# Fitting a minibinder to a Rhodopseudomonas EF-hand protein

An arginine stood out on the helical face of the target, an EF-hand domain-containing protein from Rhodopseudomonas. In the starting model of a 67-residue minibinder, acidic side chains paired with its charged tip while hydrophobic ones lay alongside it. Every structure and outcome here was computed, so each is a plausible estimate rather than a measurement.

Target sequence: MSMRARLAALTVVTILSTAAAAESPSLEHFLEQWDNDGDRAVTLAEIRQGREQRFFAFDTDANGYIDPQEYDRFDKVREAGIARFAPEDQDKIRQVAKGLTRAWNDTDGDGRVSRAEFLDGGETWLKALDKDGDGRVTIKDLS

Starting binder: MKELVKFILKQLEIMAKSLSGEDKEEFEKKINEIKEEVENNELTEKEYRELKEKGIDILVEYAKLLQ

Modelled complex:
């Protein structure tokens, strides 16, 4: 194949990469995790639903709290999801994911996170991400 | 509880994108075992909870390979 054929293939890839590059890695990760209906906008309802799923998944003994050991498991899975991206993108993704940290959600400081604390953390998280205040997290909020 | 198992399966499939070779093959086999249990059986709430915990254990185990 000639050099021109390879350049044409790179041009096509560049166009596709440009379309993909309009979607930052942090947006791609966020949508993958939180956008249930595929409309590329994450609402408070979707955040609450996804946080409730995570709460009940990691509250192993079903006592109404995520204790420190259970949160350690949540942290490991969350960090593994970040680790699949290039190192230069991980800091932004981790910054966006701060709303899932123990420090964010343990608002009464008792070392464990209640269901109410974890769900309430979703509203504060949305407000921190939603730069234009329209109640949704979209590409412009995460780029 | 069935919905929680489905949520964990989604997380497993996302993690599989980051694995390769024998690790990916073994990981996908474990995902398929959970899928087959859910799709082919009427399970109790206890059985769903056990599958959910199995899925999280798999996620944690394989997360170490990505660190």
């Amino acid at each position: 194949m000639s050099m021109r054929a390879r350049l044409a293939a790179l041009t096509v890839v560049t166009i596709l990469s440009t379309a993909a590059a309009a979607e930052s890695p942090s947006l791609e990760h966020f949508l993958e995790q939180w956008d249930n209906d595929g409309d590329r906008a994450v609402t408070l309802a979707e955040i609450r639903q996804g946080r409730e799923q995570r709460f009940f998944a990691f509250d192993t003994d079903a006592n109404g709290y995520i204790d420190p050991q259970e949160y350690d498991r949540f942290d490991k899975v969350r960090e593994a999801g970040i680790a699949r991206f290039a190192p230069e993108d991980q800091d932004k993704i981790r910054q966006v994911a701060k709303g899932l940290t123990r420090a964010w959600n343990d608002t009464d400081g008792d070392g464990r996170v209640s269901r109410a604390e974890f769900l309430d953390g979703g509203e504060t998280w949305l407000k921190a991400l939603d730069k234009d205040g329209d109640g949704r997290v979209t590409i412009k909020d995460l780029s | 509880m069935k919905e929680l198992v489905k949520f964990i399966l989604k997380q497993l499939e996302i993690m599989a994108k980051s694995l390769s070779g024998e690790d990916k093959e073994e990981f996908e086999k474990k995902i398929n075992e959970i899928k087959e249990e859910v799709e082919n059986n009427e399970l109790t709430e206890k059985e769903y909870r056990e599958l959910k915990e199995k899925g999280i254990d798999i996620l944690v185990e394989y997360a170490k390979l990505l660190q």

That arginine, the target's R73, faced helix 3 of the binder, while helix 1 reached the target's E32, Q33 and F56. Each mutant was made from the best design so far, called the parent, and compared with it. Changes always refer to binder residues.

## The contact faces of helices 1 and 3

L59->P gave a far worse binder, by prediction. The leucine, in helix 3, had rested against the target's V77, and the mutant could not be placed reliably. Proline lacks the backbone NH that a helix needs, so it probably distorted this one as well as removing a hydrophobic contact.

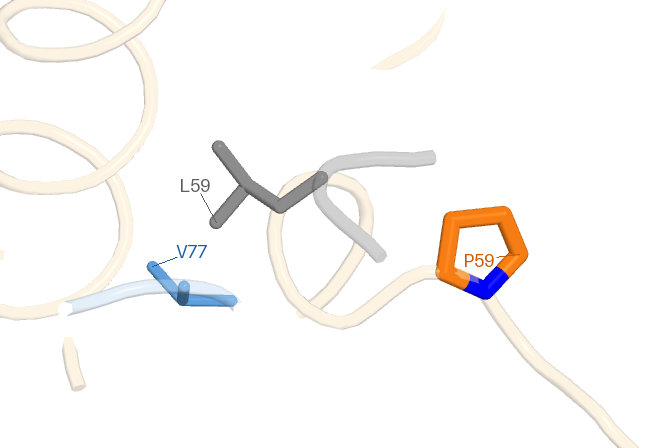
L59->P laid onto the parent's pose near the target's V77, with the old side chain gray, the new one orange and target residues blue. Only one of the repeated predictions is pictured each time, with dashes for its possible hydrogen bonds; only those that persist from model to model count as bonds in the text.

The binder was altered by L4->I, and its modelled grip stayed about as it was. Near the start of helix 1, isoleucine kept leucine's contacts with the target's Q53 and F56 and added A57. The two similar side chains seemed interchangeable in this pose, and the parent was kept.

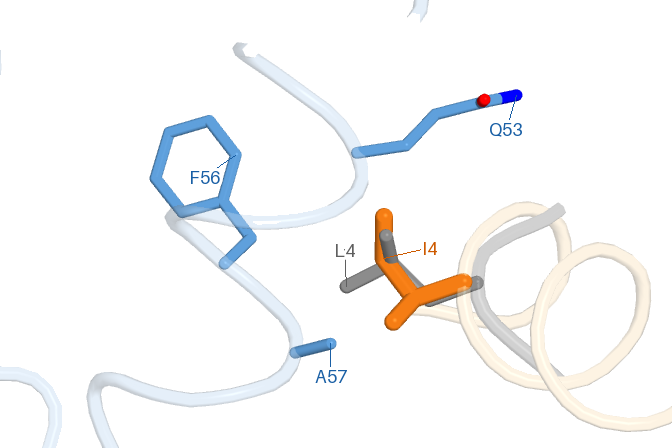
L4->I beside the target's Q53, F56 and A57.

The K17->R mutant was predicted to bind about as strongly as the parent. Arginine preserved the salt bridge from helix 1 to the target's E32, as another positive side chain might. Lysine's close approach to the target's like-charged R84 disappeared, but with no evident benefit, so K17 stayed.

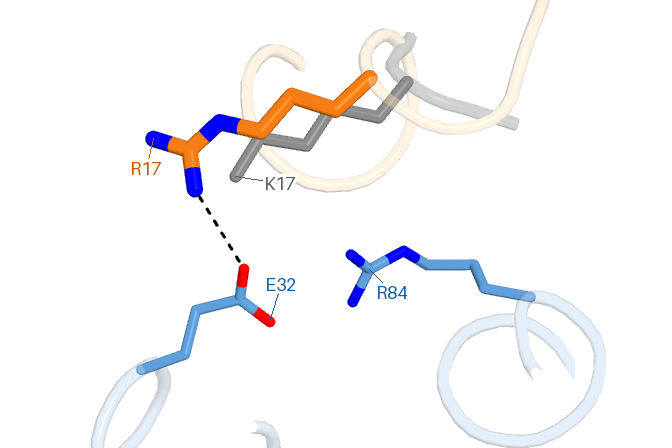
K17->R with the target's E32 and R84.

With F7->L, I14->Q and L66->F in place, predicted binding was weaker than the parent's. In helix 1, F7 had lain against the target's Q53 and R54, whereas leucine only grazed Q53. The binder's Q14 added a hydrogen bond to the target's E32, but K17 lost its salt bridge there. In helix 3, F66 made firmer contact with the target's A83. The losses apparently outweighed the gains, though no single change could be blamed.

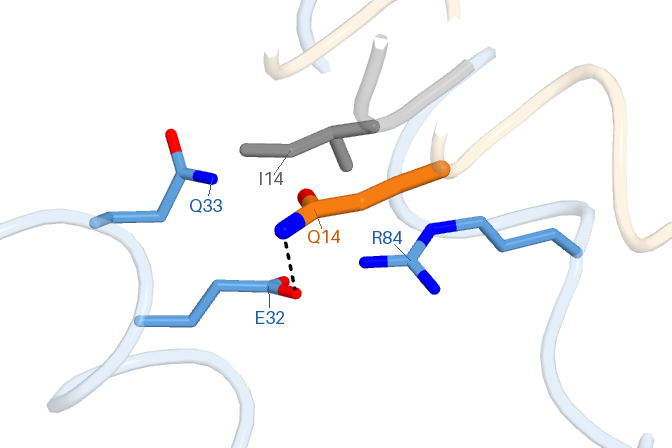
I14->Q among the target's E32, Q33 and R84.

## Around the target's A57 and T60

Following K52->N, the binder was expected to hold the target more tightly, and this mutant became the parent. Like lysine, the asparagine in helix 3 touched the target's A57 and hydrogen-bonded to its backbone. The pose shifted, however: the binder's F7 reached the target's F58 and V77, and K10 bonded to the backbone of the target's Q33.

The shorter side chain may have allowed a better seating, even though the binder's L4 left the target's Q53, K17 lost its salt bridge and E53 lost a hydrogen bond to the target's T60.

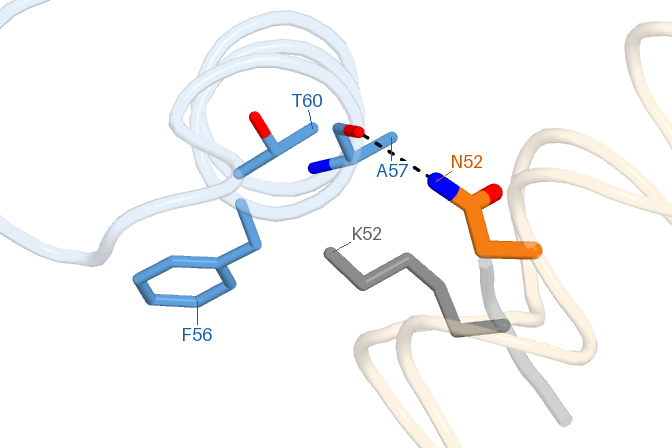
K52->N near the target's F56, A57 and T60.

Relative to that parent, L4->P, R49->D and N52->Y together made the predicted interaction stronger, and all three were carried forward. Tyrosine kept the bond to the backbone of the target's A57 and spread its contacts to T60 and R73, a setting that suits a broad ring with a polar tip. Proline, which is tolerated near the start of a helix, met the target's A57 where leucine had met F56. In helix 3, D49 gave up arginine's contacts with the target's D59 backbone and T60.

The pose moved again, restoring the K17 salt bridge and bringing the binder's Q67 to the target's A83, while F7 left the target's Q53 and V77. The gain could only be credited to the changes as a group.

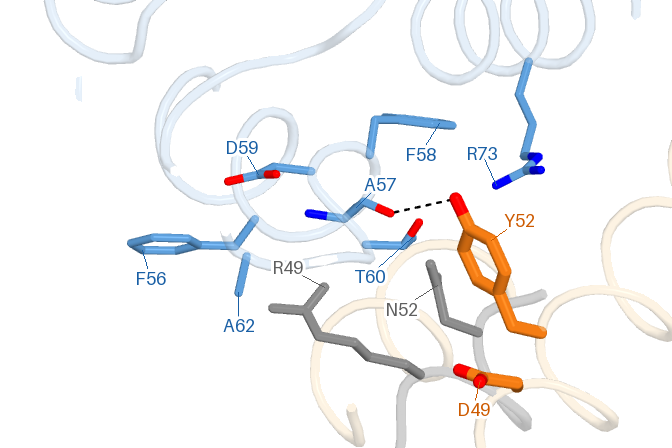
N52->Y and R49->D with the target's A57, D59, T60 and R73.

## Along the target's R73 to R84, and across to E32

Q11->M, A63->K and Q67->S produced a much poorer predicted binder, with no dependable pose. In the parent, Q11 in helix 1 hydrogen-bonded to the target's Q33, A63 in helix 3 sat against the target's A80, and the terminal Q67 touched A83. Methionine could not replace that bond, and lysine may have been too large for its space, but the effects were not separated.

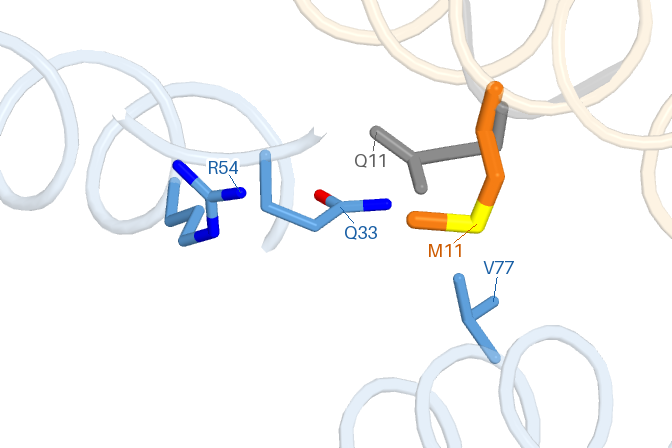
Q11->M laid onto the parent's pose near the target's Q33, R54 and V77.

When the binder was altered by A63->L alone, its computed grip loosened greatly. Leucine still touched the target's A80, and L66 gained contact with A83. Further back along helix 3, however, the binder's Y52, I56 and V60 lost the target's R73, V77 and K76, respectively. The extra bulk probably wedged the helices apart, which would also fit the result for the mutant carrying lysine here.

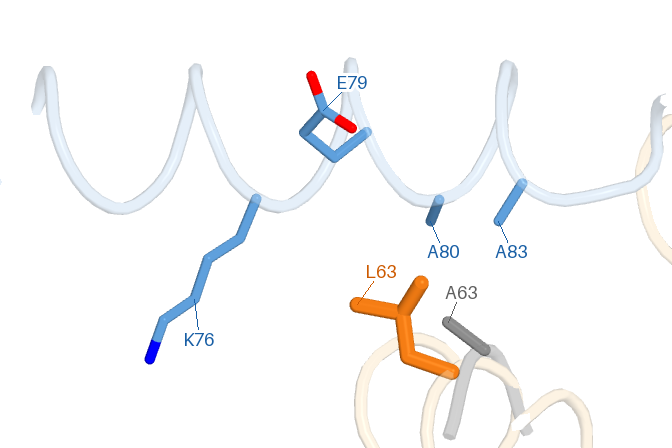
A63->L near the target's K76, A80 and A83, with the parent laid onto the new pose.

The mutant with S18->A, L59->I and Q67->Y was modelled to bind far more weakly than the parent. Alanine in helix 1 still touched the target's R84 but could not make serine's hydrogen bond. Isoleucine kept the target's V77 but lost A80, and Y67 only brushed the target's A83 and Q90. The binder's I56 also came away from V77. Even conservative changes could thus remove contacts, though their individual costs were unknown.

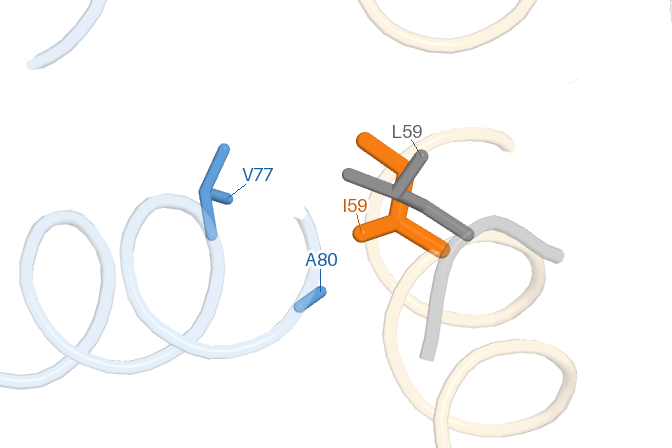
L59->I beside the target's V77 and A80.

With K17->L, E53->N and L66->A in place, computed binding fell far below the parent's. The binder's K17 and E53 had formed salt bridges with the target's E32 and R73, and their neutral replacements hardly reached those partners. A66 still met the target's R84, while Q67 lost A83. Losing charge pairing on both helices at once was a plausible cause.

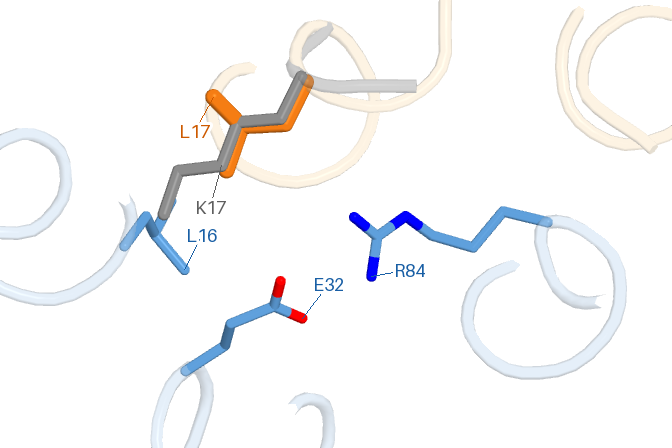
K17->L near the target's E32 and R84, with the parent laid onto the new pose.

Following I8->M, the binder was predicted to hold the target much less tightly. This helix 1 isoleucine had only skimmed the target's V77, and methionine made no lasting contact, so direct interactions explained little. The binder's I14 and M15 gained contacts with the target's R84, while Y52 lost the target's T60 and R73, and V60 lost K76. Perhaps I8 helped set the binder's helices against each other.

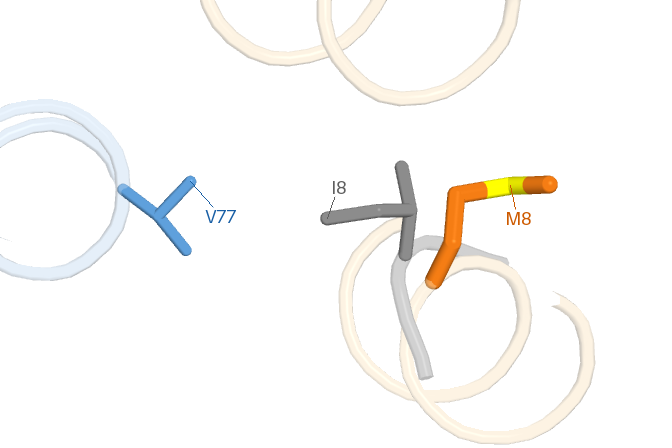
I8->M near the target's V77.

Relative to the parent, M15->A, I56->K and L66->I made the expected interaction far weaker, and no trustworthy pose emerged. The binder's M15, in helix 1, had covered the target's A80, I56 had lain against R73 and V77, and L66 against R84. Lysine at 56 would put a positive charge beside an arginine and a valine, a likely mismatch, although the other changes may have contributed.

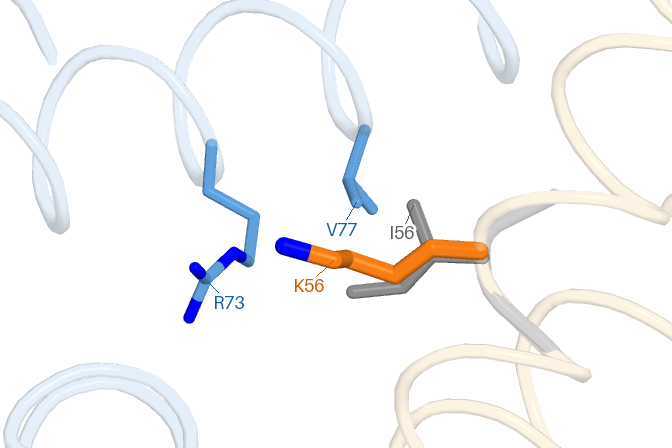
I56->K laid onto the parent's pose by the target's R73 and V77.

## The patch by the target's F58, and the length of helix 1

Y52->H yielded a worse binder in the prediction. Histidine kept the hydrogen bond to the backbone of the target's A57 and touched F58, but no longer reached T60 or R73. Every residue tried at 52 made that bond, so it could not account for their differences. In this pose, tyrosine's longer reach appeared to matter.

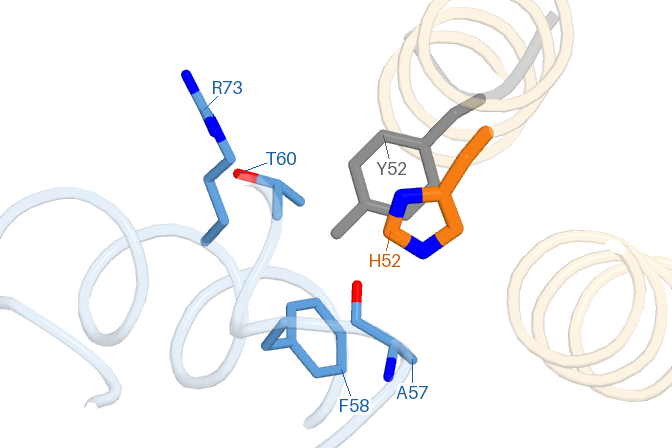
Y52->H among the target's A57, F58, T60 and R73.

The binder was altered by P4->A, F7->P and K10->E, and its predicted hold slackened sharply. It adopted a different pose, with A4 at the target's R84 instead of A57. Residue 7 moved from the target's R54, A57 and F58 to K76, V77 and A80, and E10 lacked lysine's bond to the target's Q33 backbone. Trading an aromatic ring for a proline within helix 1 may have undone the original fit, but that change was not tested alone.

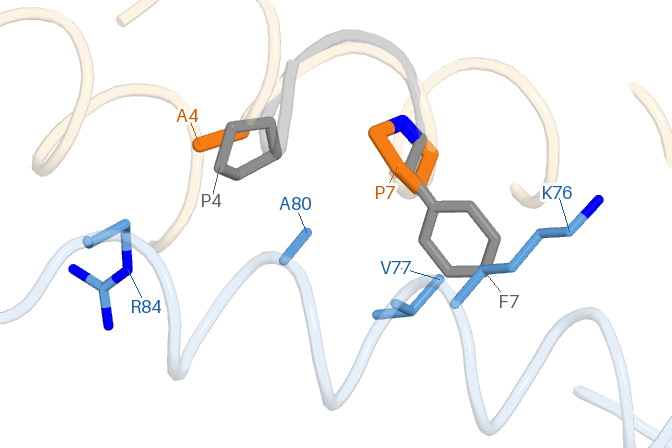
F7->P and P4->A near the target's K76, V77, A80 and R84, with the parent laid onto the new pose.

The M1->N mutant bound more weakly than the parent, according to the model. The binder's first residue had made only glancing contact with the target's T60, and asparagine made no steady contact. The binder's Y52 lost the target's R73 and Q67 lost A83, but the contacts did not show why.

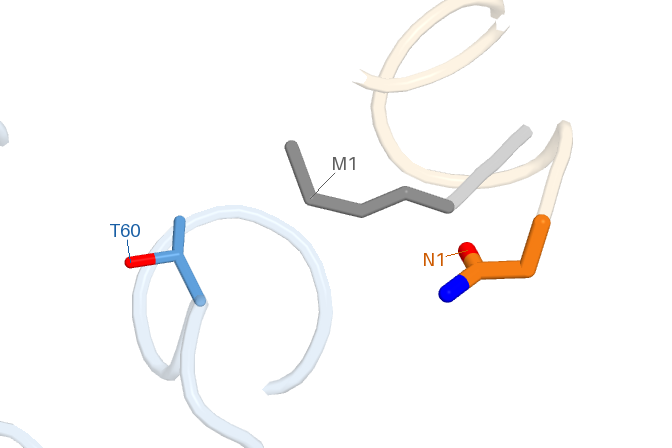
M1->N near the target's T60.

With I14->T in place, binding was expected to be weaker than the parent's. Isoleucine had leaned on the target's E32, whereas the smaller threonine just skimmed E32 and R84. The binder's L66 gained the target's A83 without making up the difference. A sizeable nonpolar side chain seemed to suit position 14, consistent with the earlier mutant carrying glutamine there.

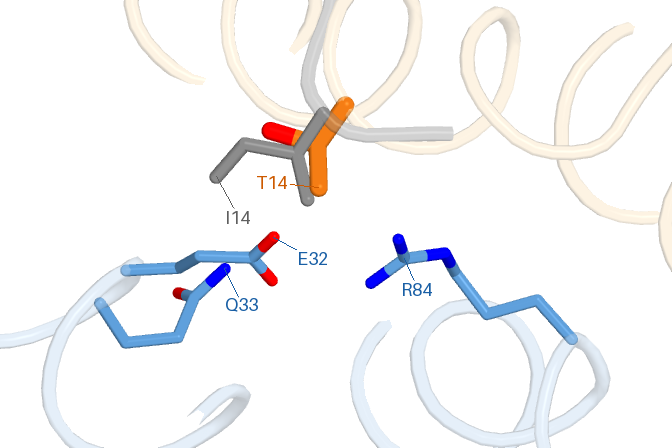
I14->T with the target's E32, Q33 and R84.

Following P4->I, the modelled binder held the target far less tightly. Isoleucine contacted the target's F58 and R73 instead of A57, and the pose shifted. The binder's D49 gained a salt bridge to the target's R73, but F7 left A57, K17 lost its bridge to E32, and S18 lost its bond to R84. Isoleucine had been harmless in the starting design, so the preference for proline probably depended on the changes at 49 and 52 and the pose that came with them.

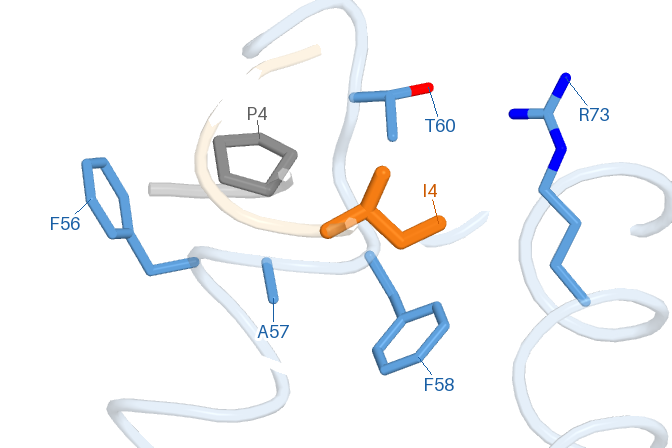
P4->I among the target's A57, F58 and R73.

Relative to the parent, Q11->T, K17->Q and Q67->W made the computed interaction much weaker, leaving the pose uncertain. Threonine may have been too short to bond to the target's Q33, glutamine lacked the charge to pair with E32, and tryptophan added bulk by A83. Any of these could have contributed.

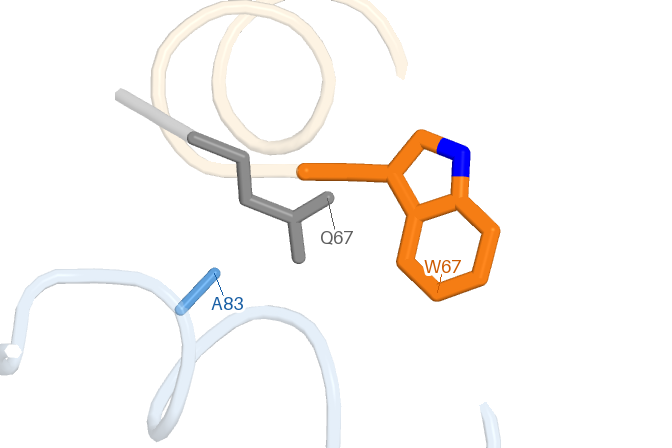
Q67->W laid onto the parent's pose beside the target's A83.

## The whole interface

The best design differed from the start by L4->P, R49->D and K52->Y. It was predicted to bind far better, with a confidently modelled interface.

Final binder: MKEPVKFILKQLEIMAKSLSGEDKEEFEKKINEIKEEVENNELTEKEYDELYEKGIDILVEYAKLLQ

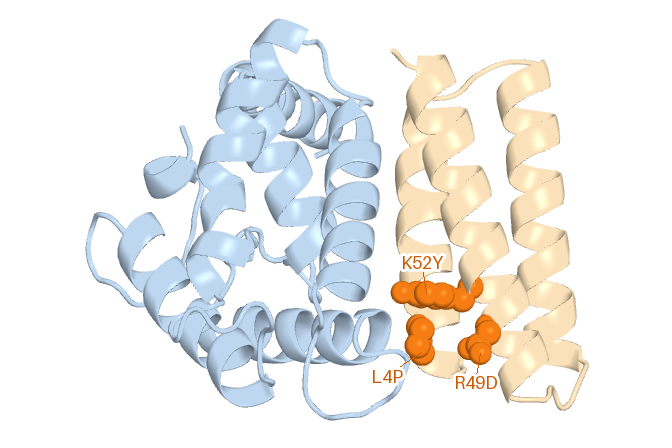
The final complex, with the target pale blue, the binder pale orange and side chains that differ from the start as orange spheres.

On helix 3 of the binder, the predictions favored tyrosine at 52, spanning the target's A57, T60 and R73, and an acidic residue at 53 to pair with R73. Hydrophobic side chains at 56, 59, 60 and 66 followed the target's helix toward R84, with a small alanine at 63 opposite A80.

On helix 1, they favored proline at 4 in the final pose, an aromatic ring at 7, and nonpolar residues at 8, 14 and 15. Hydrogen-bonding side chains at 10, 11 and 18 met the target's Q33 and R84, and a positive one at 17 faced E32. Several of these preferences rested only on combined changes or modelled contacts.

The predictions argued against proline in mid-helix, bulk at 63, a positive charge at 56 and removing the salt bridges together. They also called for caution at binder positions such as 1 and 8, which mattered despite scarcely meeting the target.